Changing a minibinder against a Legionellaceae CYTH domain-containing protein

The starting design is a 66-residue minibinder that lays its first strand alongside a strand of the target, a CYTH domain-containing protein from Legionellaceae. Nothing here is measured in a lab: structures and outcomes alike are computed predictions.

Target, possibly one domain of the protein: MNQRLVWNFEFTPITTAFPAEILVKKKSEKIKWEIRFFWPDDKTIVMNTLDNSLLDLANYHQKHREDHYYLLPGSNYNIKRRDHELLYKPLLKQSDQALGFDAKINIDSLGVDGKKTNPHAPIVQEIVQRIAHEGMEVYVRKEAFIYKFPTQPTIKLELARLEVHNQVYLSACIEGKARELVENIAEHLLGKHVSCEYVTFLKNILHL

Starting binder: MTDEELREIAEEILDRHERQARPGSVMAFFTKLDSDEEAEKVKEILGEDALVSKDGDYYQFRLRKE

The predicted pose of the binder on its target:
């Protein structure tokens, strides 16, 4: 039995101030950029220290999520049901390191009023048809701690424990509305690790 | 939790720290506990040098590796 050990991290002893370029204010974009990492639960996640504030649990906000992802063969559309809402997260751009997403769309709401004017409407129609015929539903339970960097715009670090089909995984996500800040922070904290997109991760662990 | 369950948590923390922590690092272990008394029992097993932080029902134990 629990085993109530949720996850563990190792912070390196590197004495580093935030590089000045990480703290430089950037224009807030409409697109939210993210870089994600995943590990099995038997790994210790090694993160470079930016400063001691990352060690202090009082600087984190707790989050709990229960999502049902719908995985589609041949595409990596990010589709999930959360709190009875069916949400599509449109991918608009990507860099070598990061994915840039538009605002989430509530598919049920769009089906009533927004079909004709939303630029994502054709993809939403494809999603609705394909989920019914070929969607594989995957339940994900997440417990997470959120740290907010004192940048403008605000960049967030999410440290999470995921439960998928009775297996536990650890994850980290750097996200925010400035690509350069997201990439710089992720490279500093986690540059030794290889990033992975969420739907790709789910397909990989389920051998799809 | 029972005292035996708390001991198992502390022993897992110590085992991971011994096997995986690199010299000069700090390992942080996050766990759910029911009370500050439970956290004190875990800390007692971990040793005087272990640091404990709390937020809600989560406790963080930090161990430095020399």
């Amino acid at each position: 039995m629990n085993q109530r050990l949720v996850w563990n991290f190792e912070f390196t002893p590197i004495t580093t101030a935030f590089p000045a370029e990480i703290l430089v204010k950037k224009k807030s974009e409409k697109i939210k950029w993210e870089i994600r990492f995943f590990w099995p639960d038997d790994k210790t996640i090694v993160m470079n220290t930016l400063d001691n504030s990352l060690l202090d649990l009082a600087n984190y906000h707790q989050k709990h999520r229960e999502d049902h992802y719908y995985l589609l063969p041949g595409s990596n559309y990010n589709i999930k049901r959360r709190d009875h809402e069916l949400l599509y997260k449109p991918l608009l751009k990507q860099s070598d390191q990061a994915l840039g997403f538009d605002a989430k769309i509530n598919i049920d709401s769009l089906g009533v009023d927004g079909k004709k004017t939303n630029p994502h409407a054709p993809i939403v129609q494809e999603i609705v048809q394909r989920i019914a015929h070929e969607g594989m539903e995957v339940y994900v339970r997440k417990e997470a701690f959120i740290y907010k960097f004192p940048t403008q715009p605000t960049i967030k670090l999410e440290l999470a424990r995921l439960e998928v089909h009775n297996q536990v995984y650890l994850s980290a996500c750097i996200e925010g509305k400035a690509r350069e800040l997201v990439e710089n922070i992720a490279e500093h904290l986690l540059g030794k690790h290889v990033s992975c997109e969420y739907v790709t991760f789910l397909k990989n662990i389920l051998h799809l | 939790m029972t005292d035996e369950e708390l001991r198992e948590i502390a022993e897992e923390i110590l085992d991971r720290h011994e096997r995986q922590a690199r010299p000069g690092s700090v390992m942080a272990f996050f766990t759910k506990l029911d009370s500050d008394e439970e956290a004190e029992k875990v800390k007692e097993i971990l040793g005087e040098d272990a640091l404990v932080s709390k937020d809600g029902d989560y406790y963080q134990f930090r161990l430095r590796k020399e």

Binder Val26, Ala28 and Phe30 pair backbones with the target stretch from Val6 to Phe11. The binder's first helix covers target Leu5, while its second and third strands meet the region around target Leu57. Each round modifies the best design so far, called the reference, and only improvements carry forward.

Round 1. Ala28→Ser changes a first-strand residue that pairs with target Phe9 and touches Phe11. The predicted interface is about as good as the reference's. Serine keeps the backbone pairing but loses the Phe11 contact, and its hydroxyl seems to add nothing.

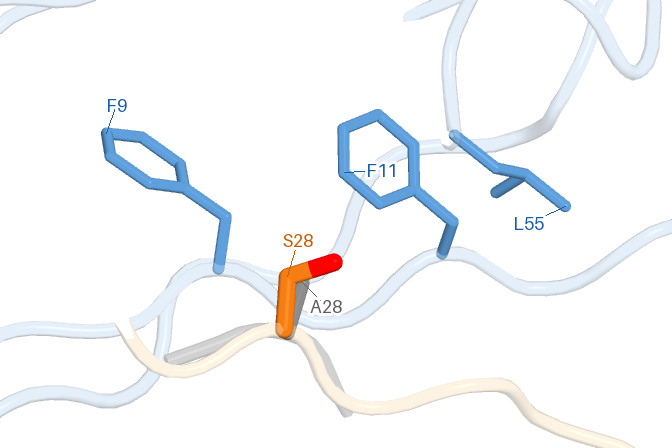
Ala28→Ser, with the old side chain gray, the new one orange, and target Phe9, Phe11 and Leu55 blue. Each close-up shows one of several predicted models, with close polar atoms joined by dashes; some don't hold up in repeat predictions, and the text doesn't count them.

Round 2. Phe30→Ile replaces a first-strand ring lying against target Trp7, Phe9, Leu57 and Phe145. One would expect tighter binding, and this becomes the reference. Isoleucine keeps the same partners, so its smaller, branched shape may suit this hydrophobic patch. Binder Arg62 also gains a salt bridge to target Asp56.

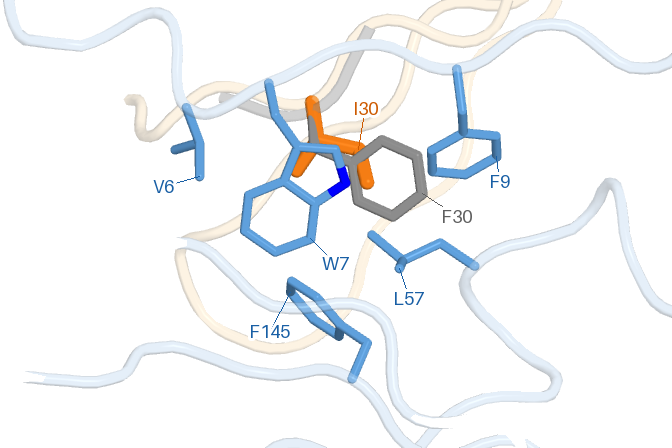
Phe30→Ile among target Trp7, Phe9, Leu57 and Phe145.

Round 3. Ser25→His changes a first-strand residue hydrogen-bonded to target Glu10. Predicted affinity holds steady, so serine stays. Histidine keeps that bond and reaches target Phe11, Thr12 and Pro13, but hydrogen bonds lost at the strand's other end may offset this.

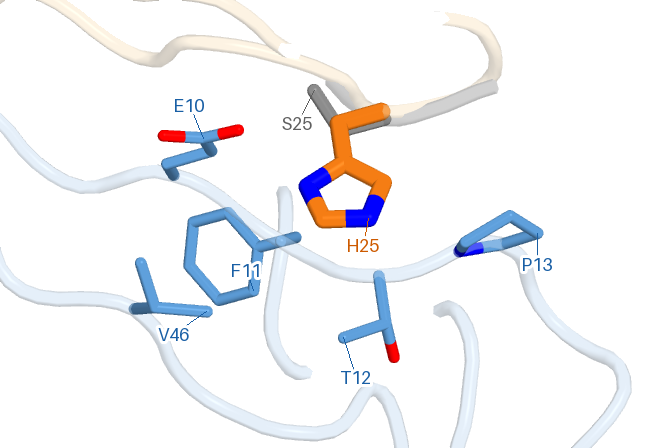
Ser25→His beside target Glu10, Phe11, Thr12 and Pro13.

Round 4. Met27→Leu alters a contact with target Glu10 and Thr44, while Ile30→Phe returns the ring to the hydrophobic patch. The prediction is a probable impairment. Leucine only grazes the target, and phenylalanine loses the backbone bond to target Val6. Either could be responsible.

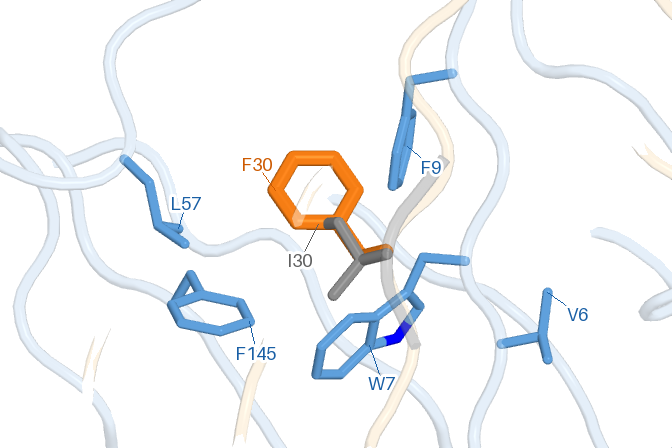
Ile30→Phe with target Val6, Trp7, Phe9, Leu57 and Phe145.

Round 5. Glu12→Trp enlarges a first-helix residue resting on target Leu5. Bearing tryptophan, the binder is predicted to bind with about unchanged strength. The ring touches that same leucine, apparently finding little use for its extra surface.

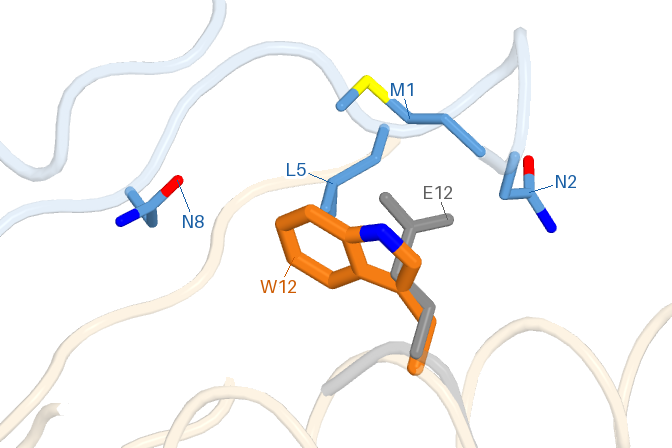
Glu12→Trp near target Leu5 and Asn8.

Round 6. Val26→Met changes a residue whose backbone pairs with target Phe11. The computed interface is likely worse than the reference's. The pairing survives, but binder Arg62 loses its salt bridge to target Asp56. Valine's preference for strands may matter, though the local contacts don't explain the result.

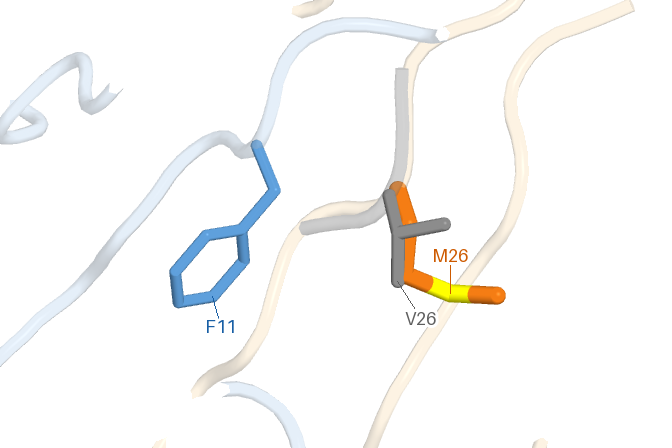
Val26→Met opposite target Phe11.

Round 7. Arg22→Val removes a loop charge that pairs with target Glu10 but also sits near the like-charged target Lys192. One would expect weaker binding than with the reference. Valine keeps the backbone bond to Glu10, but losing the salt bridge plausibly costs more than relieving the repulsion gains.

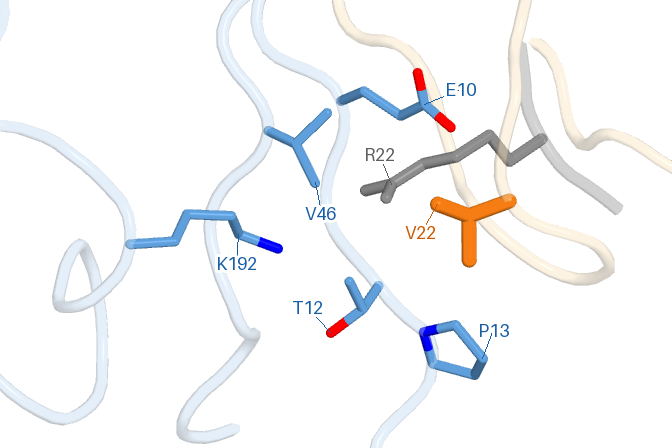
Arg22→Val with target Glu10, Pro13 and Lys192.

Round 8. Ala28→Leu adds bulk where the binder pairs with target Phe9. Predicted affinity goes down. Leucine reaches target Phe11 and Leu55, yet binder Asp55 loses target Gln62 and binder Arg62 loses its salt bridge. The larger side chain may be nudging those strands out of place.

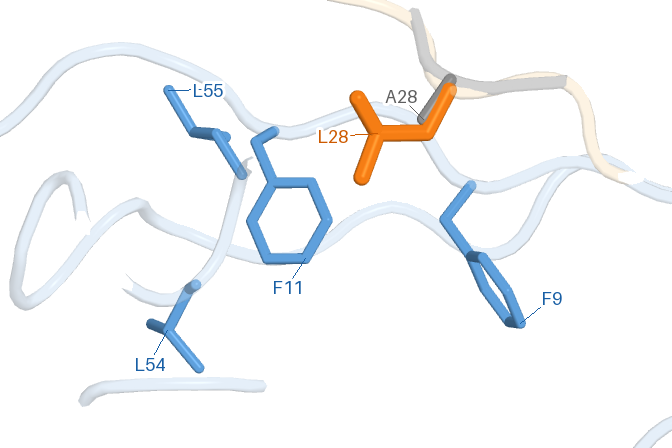
Ala28→Leu among target Phe9, Phe11, Leu54 and Leu55.

Round 9. Ser25→Ala removes the hydroxyl that bonds to target Glu10. The modelled result is a probable impairment. Alanine still touches the glutamate, which suggests that the missing hydrogen bond is what counts.

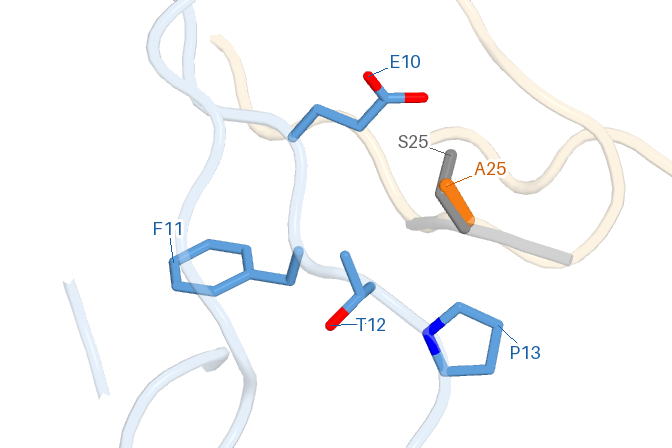
Ser25→Ala alongside target Glu10 through Pro13.

Round 10. Arg16→Ile and Ser25→His come together, replacing a helix residue hydrogen-bonded to target Asn8 and the serine bonded to target Glu10. With both, the binder is predicted to bind more strongly and becomes the reference. His25 keeps the Glu10 bond and extends to Pro13, while Ile16 only brushes target Leu5 and Asn8. Binder Ile13 and Phe29 settle onto Leu5, and binder Glu8 gains a salt bridge to target Arg4. Since histidine alone is neutral, Ile16 appears to help, perhaps by letting the helix resettle, but it may need His25 to do so.

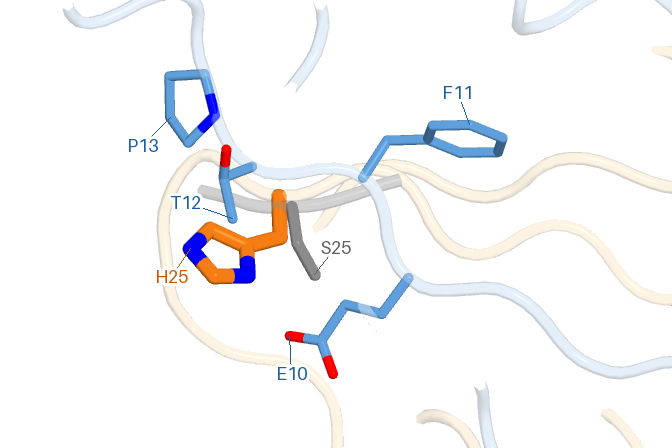
Ser25→His against target Glu10, Phe11, Thr12 and Pro13.

Round 11. Glu8→Asp shortens the helix residue paired with target Arg4, and His25→Phe replaces the ring bonded to target Glu10. The predicted interface is far worse than the reference's. Asp8 makes no lasting contact, and Phe25 loses both the hydrogen bond and target Pro13. A nonpolar ring against a carboxylate is a plausible culprit, but neither change is tested alone.

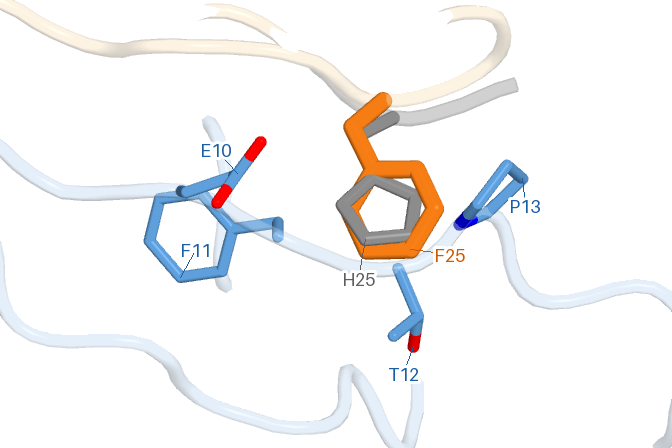
His25→Phe beside target Glu10 through Pro13.

Round 12. Asp55→Asn neutralizes a second-strand residue that touches target Leu57 and Phe145 and hydrogen-bonds with Gln62. One would expect tighter binding, and this becomes the reference. Asparagine bonds instead to the backbone of target Leu57 and Tyr60, probably because its amide can donate hydrogen bonds as well as accept them. Binder Glu8 loses its salt bridge, suggesting that link is dispensable.

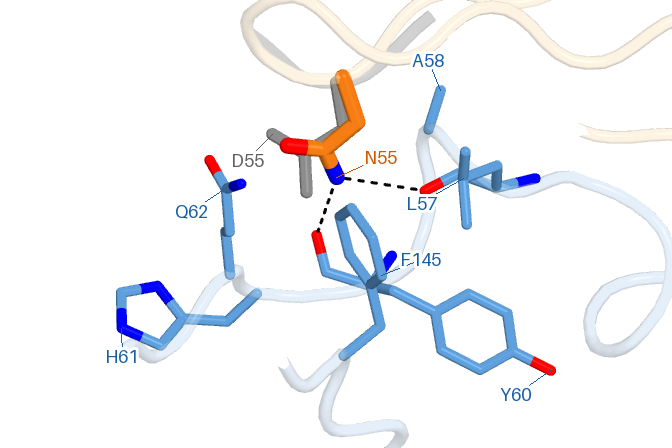
Asp55→Asn with target Leu57, Tyr60, Gln62 and Phe145.

Round 13. Met1→Ser changes the binder's first residue, which has no persistent target contact. Predicted affinity holds steady. Serine hydrogen-bonds to target Arg4, but a bond at a presumably mobile chain end may be worth little.

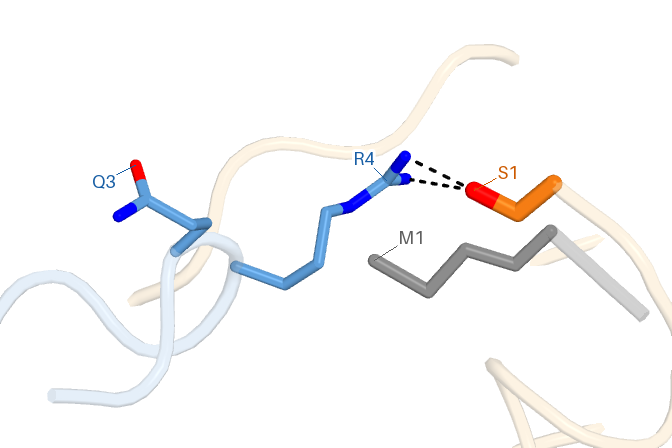
Met1→Ser near target Gln3 and Arg4.

Round 14. Arg62→Leu replaces a third-strand residue that lies against target Leu55 and forms a salt bridge with Asp56. The prediction is a probable loss of affinity. Leucine retains only the Leu55 contact, so the charge pair likely matters.

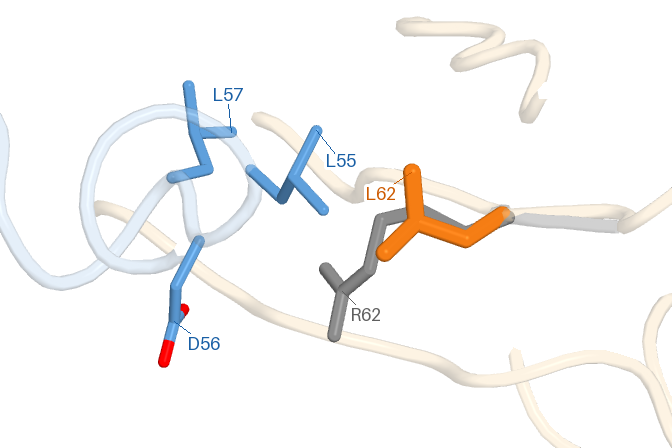
Arg62→Leu opposite target Leu55, Asp56 and Leu57.

Round 15. Glu5→Met alters a helix position with no stable hold on the target. The binder is expected to bind about as strongly as before. Methionine just skims target Arg4, probably too lightly to count.

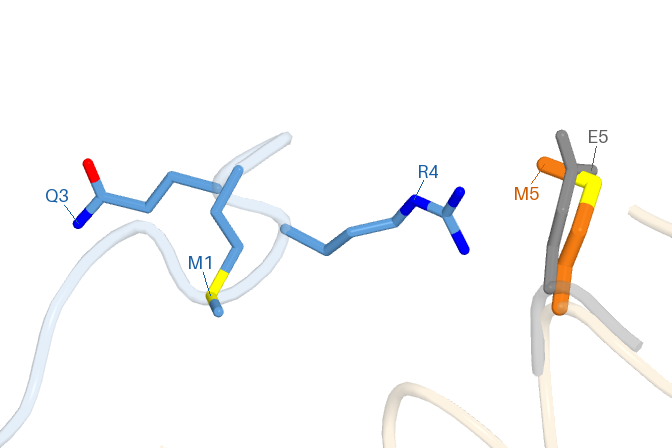
Glu5→Met near target Met1, Gln3 and Arg4.

Round 16. Glu5→Arg reverses the charge at that peripheral position, while Gln60→Asn shortens a third-strand residue bonded to the backbone of target Leu55 and Leu57. The computed interface is likely worse than the reference's. Arg5 hardly reaches target Asn2, Asn60 loses the Leu57 bond, and binder Arg62 loses target Asp56. Shorter reach at 60 is a reasonable explanation, though the two changes aren't separated.

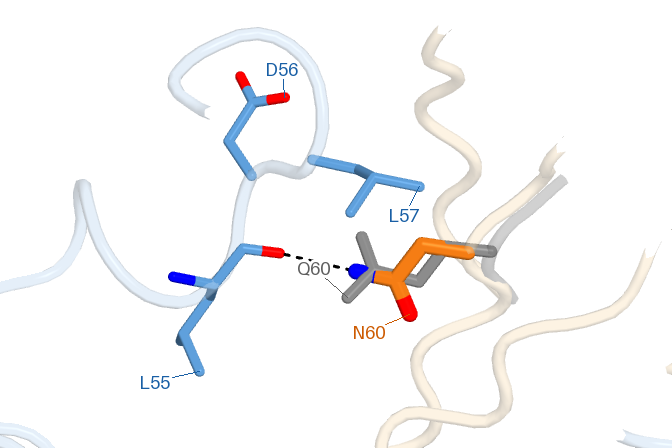
Gln60→Asn beside target Leu55, Asp56 and Leu57.

Round 17. Ile30→Phe, now on its own, replaces the side chain touching target Val6, Trp7, Phe9 and Leu57. One would expect about equally tight binding, so isoleucine stays. The ring gives up target Val6 and picks up Asn8. Isoleucine's earlier advantage seems to depend on the rest of the binder.

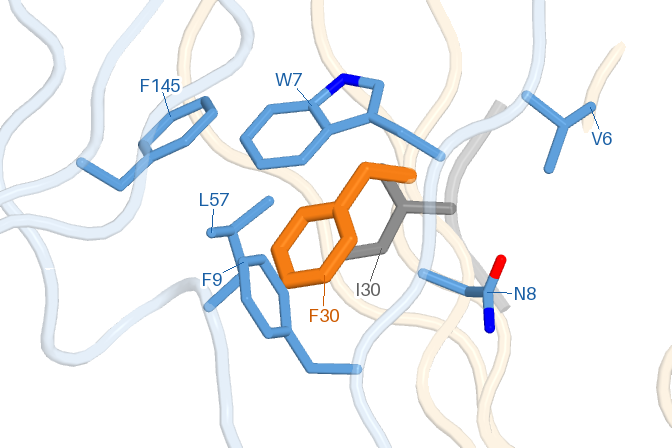
Ile30→Phe among target Val6, Trp7, Asn8, Phe9 and Leu57.

The best design is the one from round 12, carrying Arg16→Ile, Ser25→His, Phe30→Ile and Asp55→Asn. Its interface is modelled with confidence and predicted to be far better than the starting one.

Final binder: MTDEELREIAEEILDIHERQARPGHVMAFITKLDSDEEAEKVKEILGEDALVSKNGDYYQFRLRKE

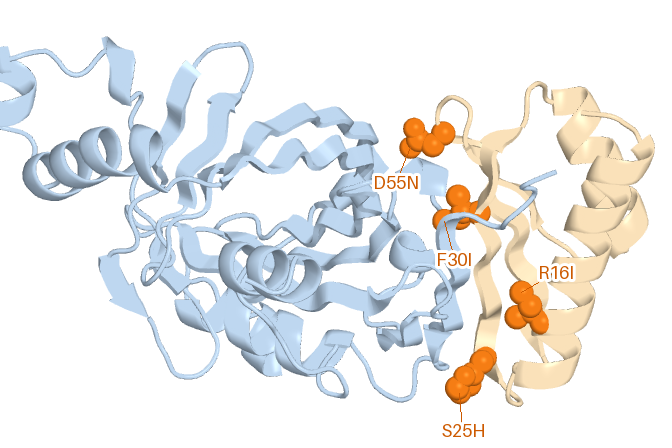
The final complex, with the target pale blue, the binder pale orange and the side chains that differ from the start as orange spheres.

The predictions favor a binder strand paired with target Val6 through Phe11, with valine at binder position 26, a small residue at 28 and a hydrophobic one at 30, where isoleucine matches or beats phenylalanine. Target Glu10 is best served by polar partners: arginine at binder position 22, and serine or histidine at 25, with histidine favored alongside isoleucine at 16. Around target Leu55 to Tyr60, the favored binder residues are Asn55 and Gln60, whose amides reach the target backbone, and Arg62, which pairs with target Asp56.

They argue against bulk at 28, methionine at 26, and nonpolar replacements at 22, 25 or 62. The single changes tried at binder positions 1, 5 and 12 bring no predicted gain, even when they add a contact.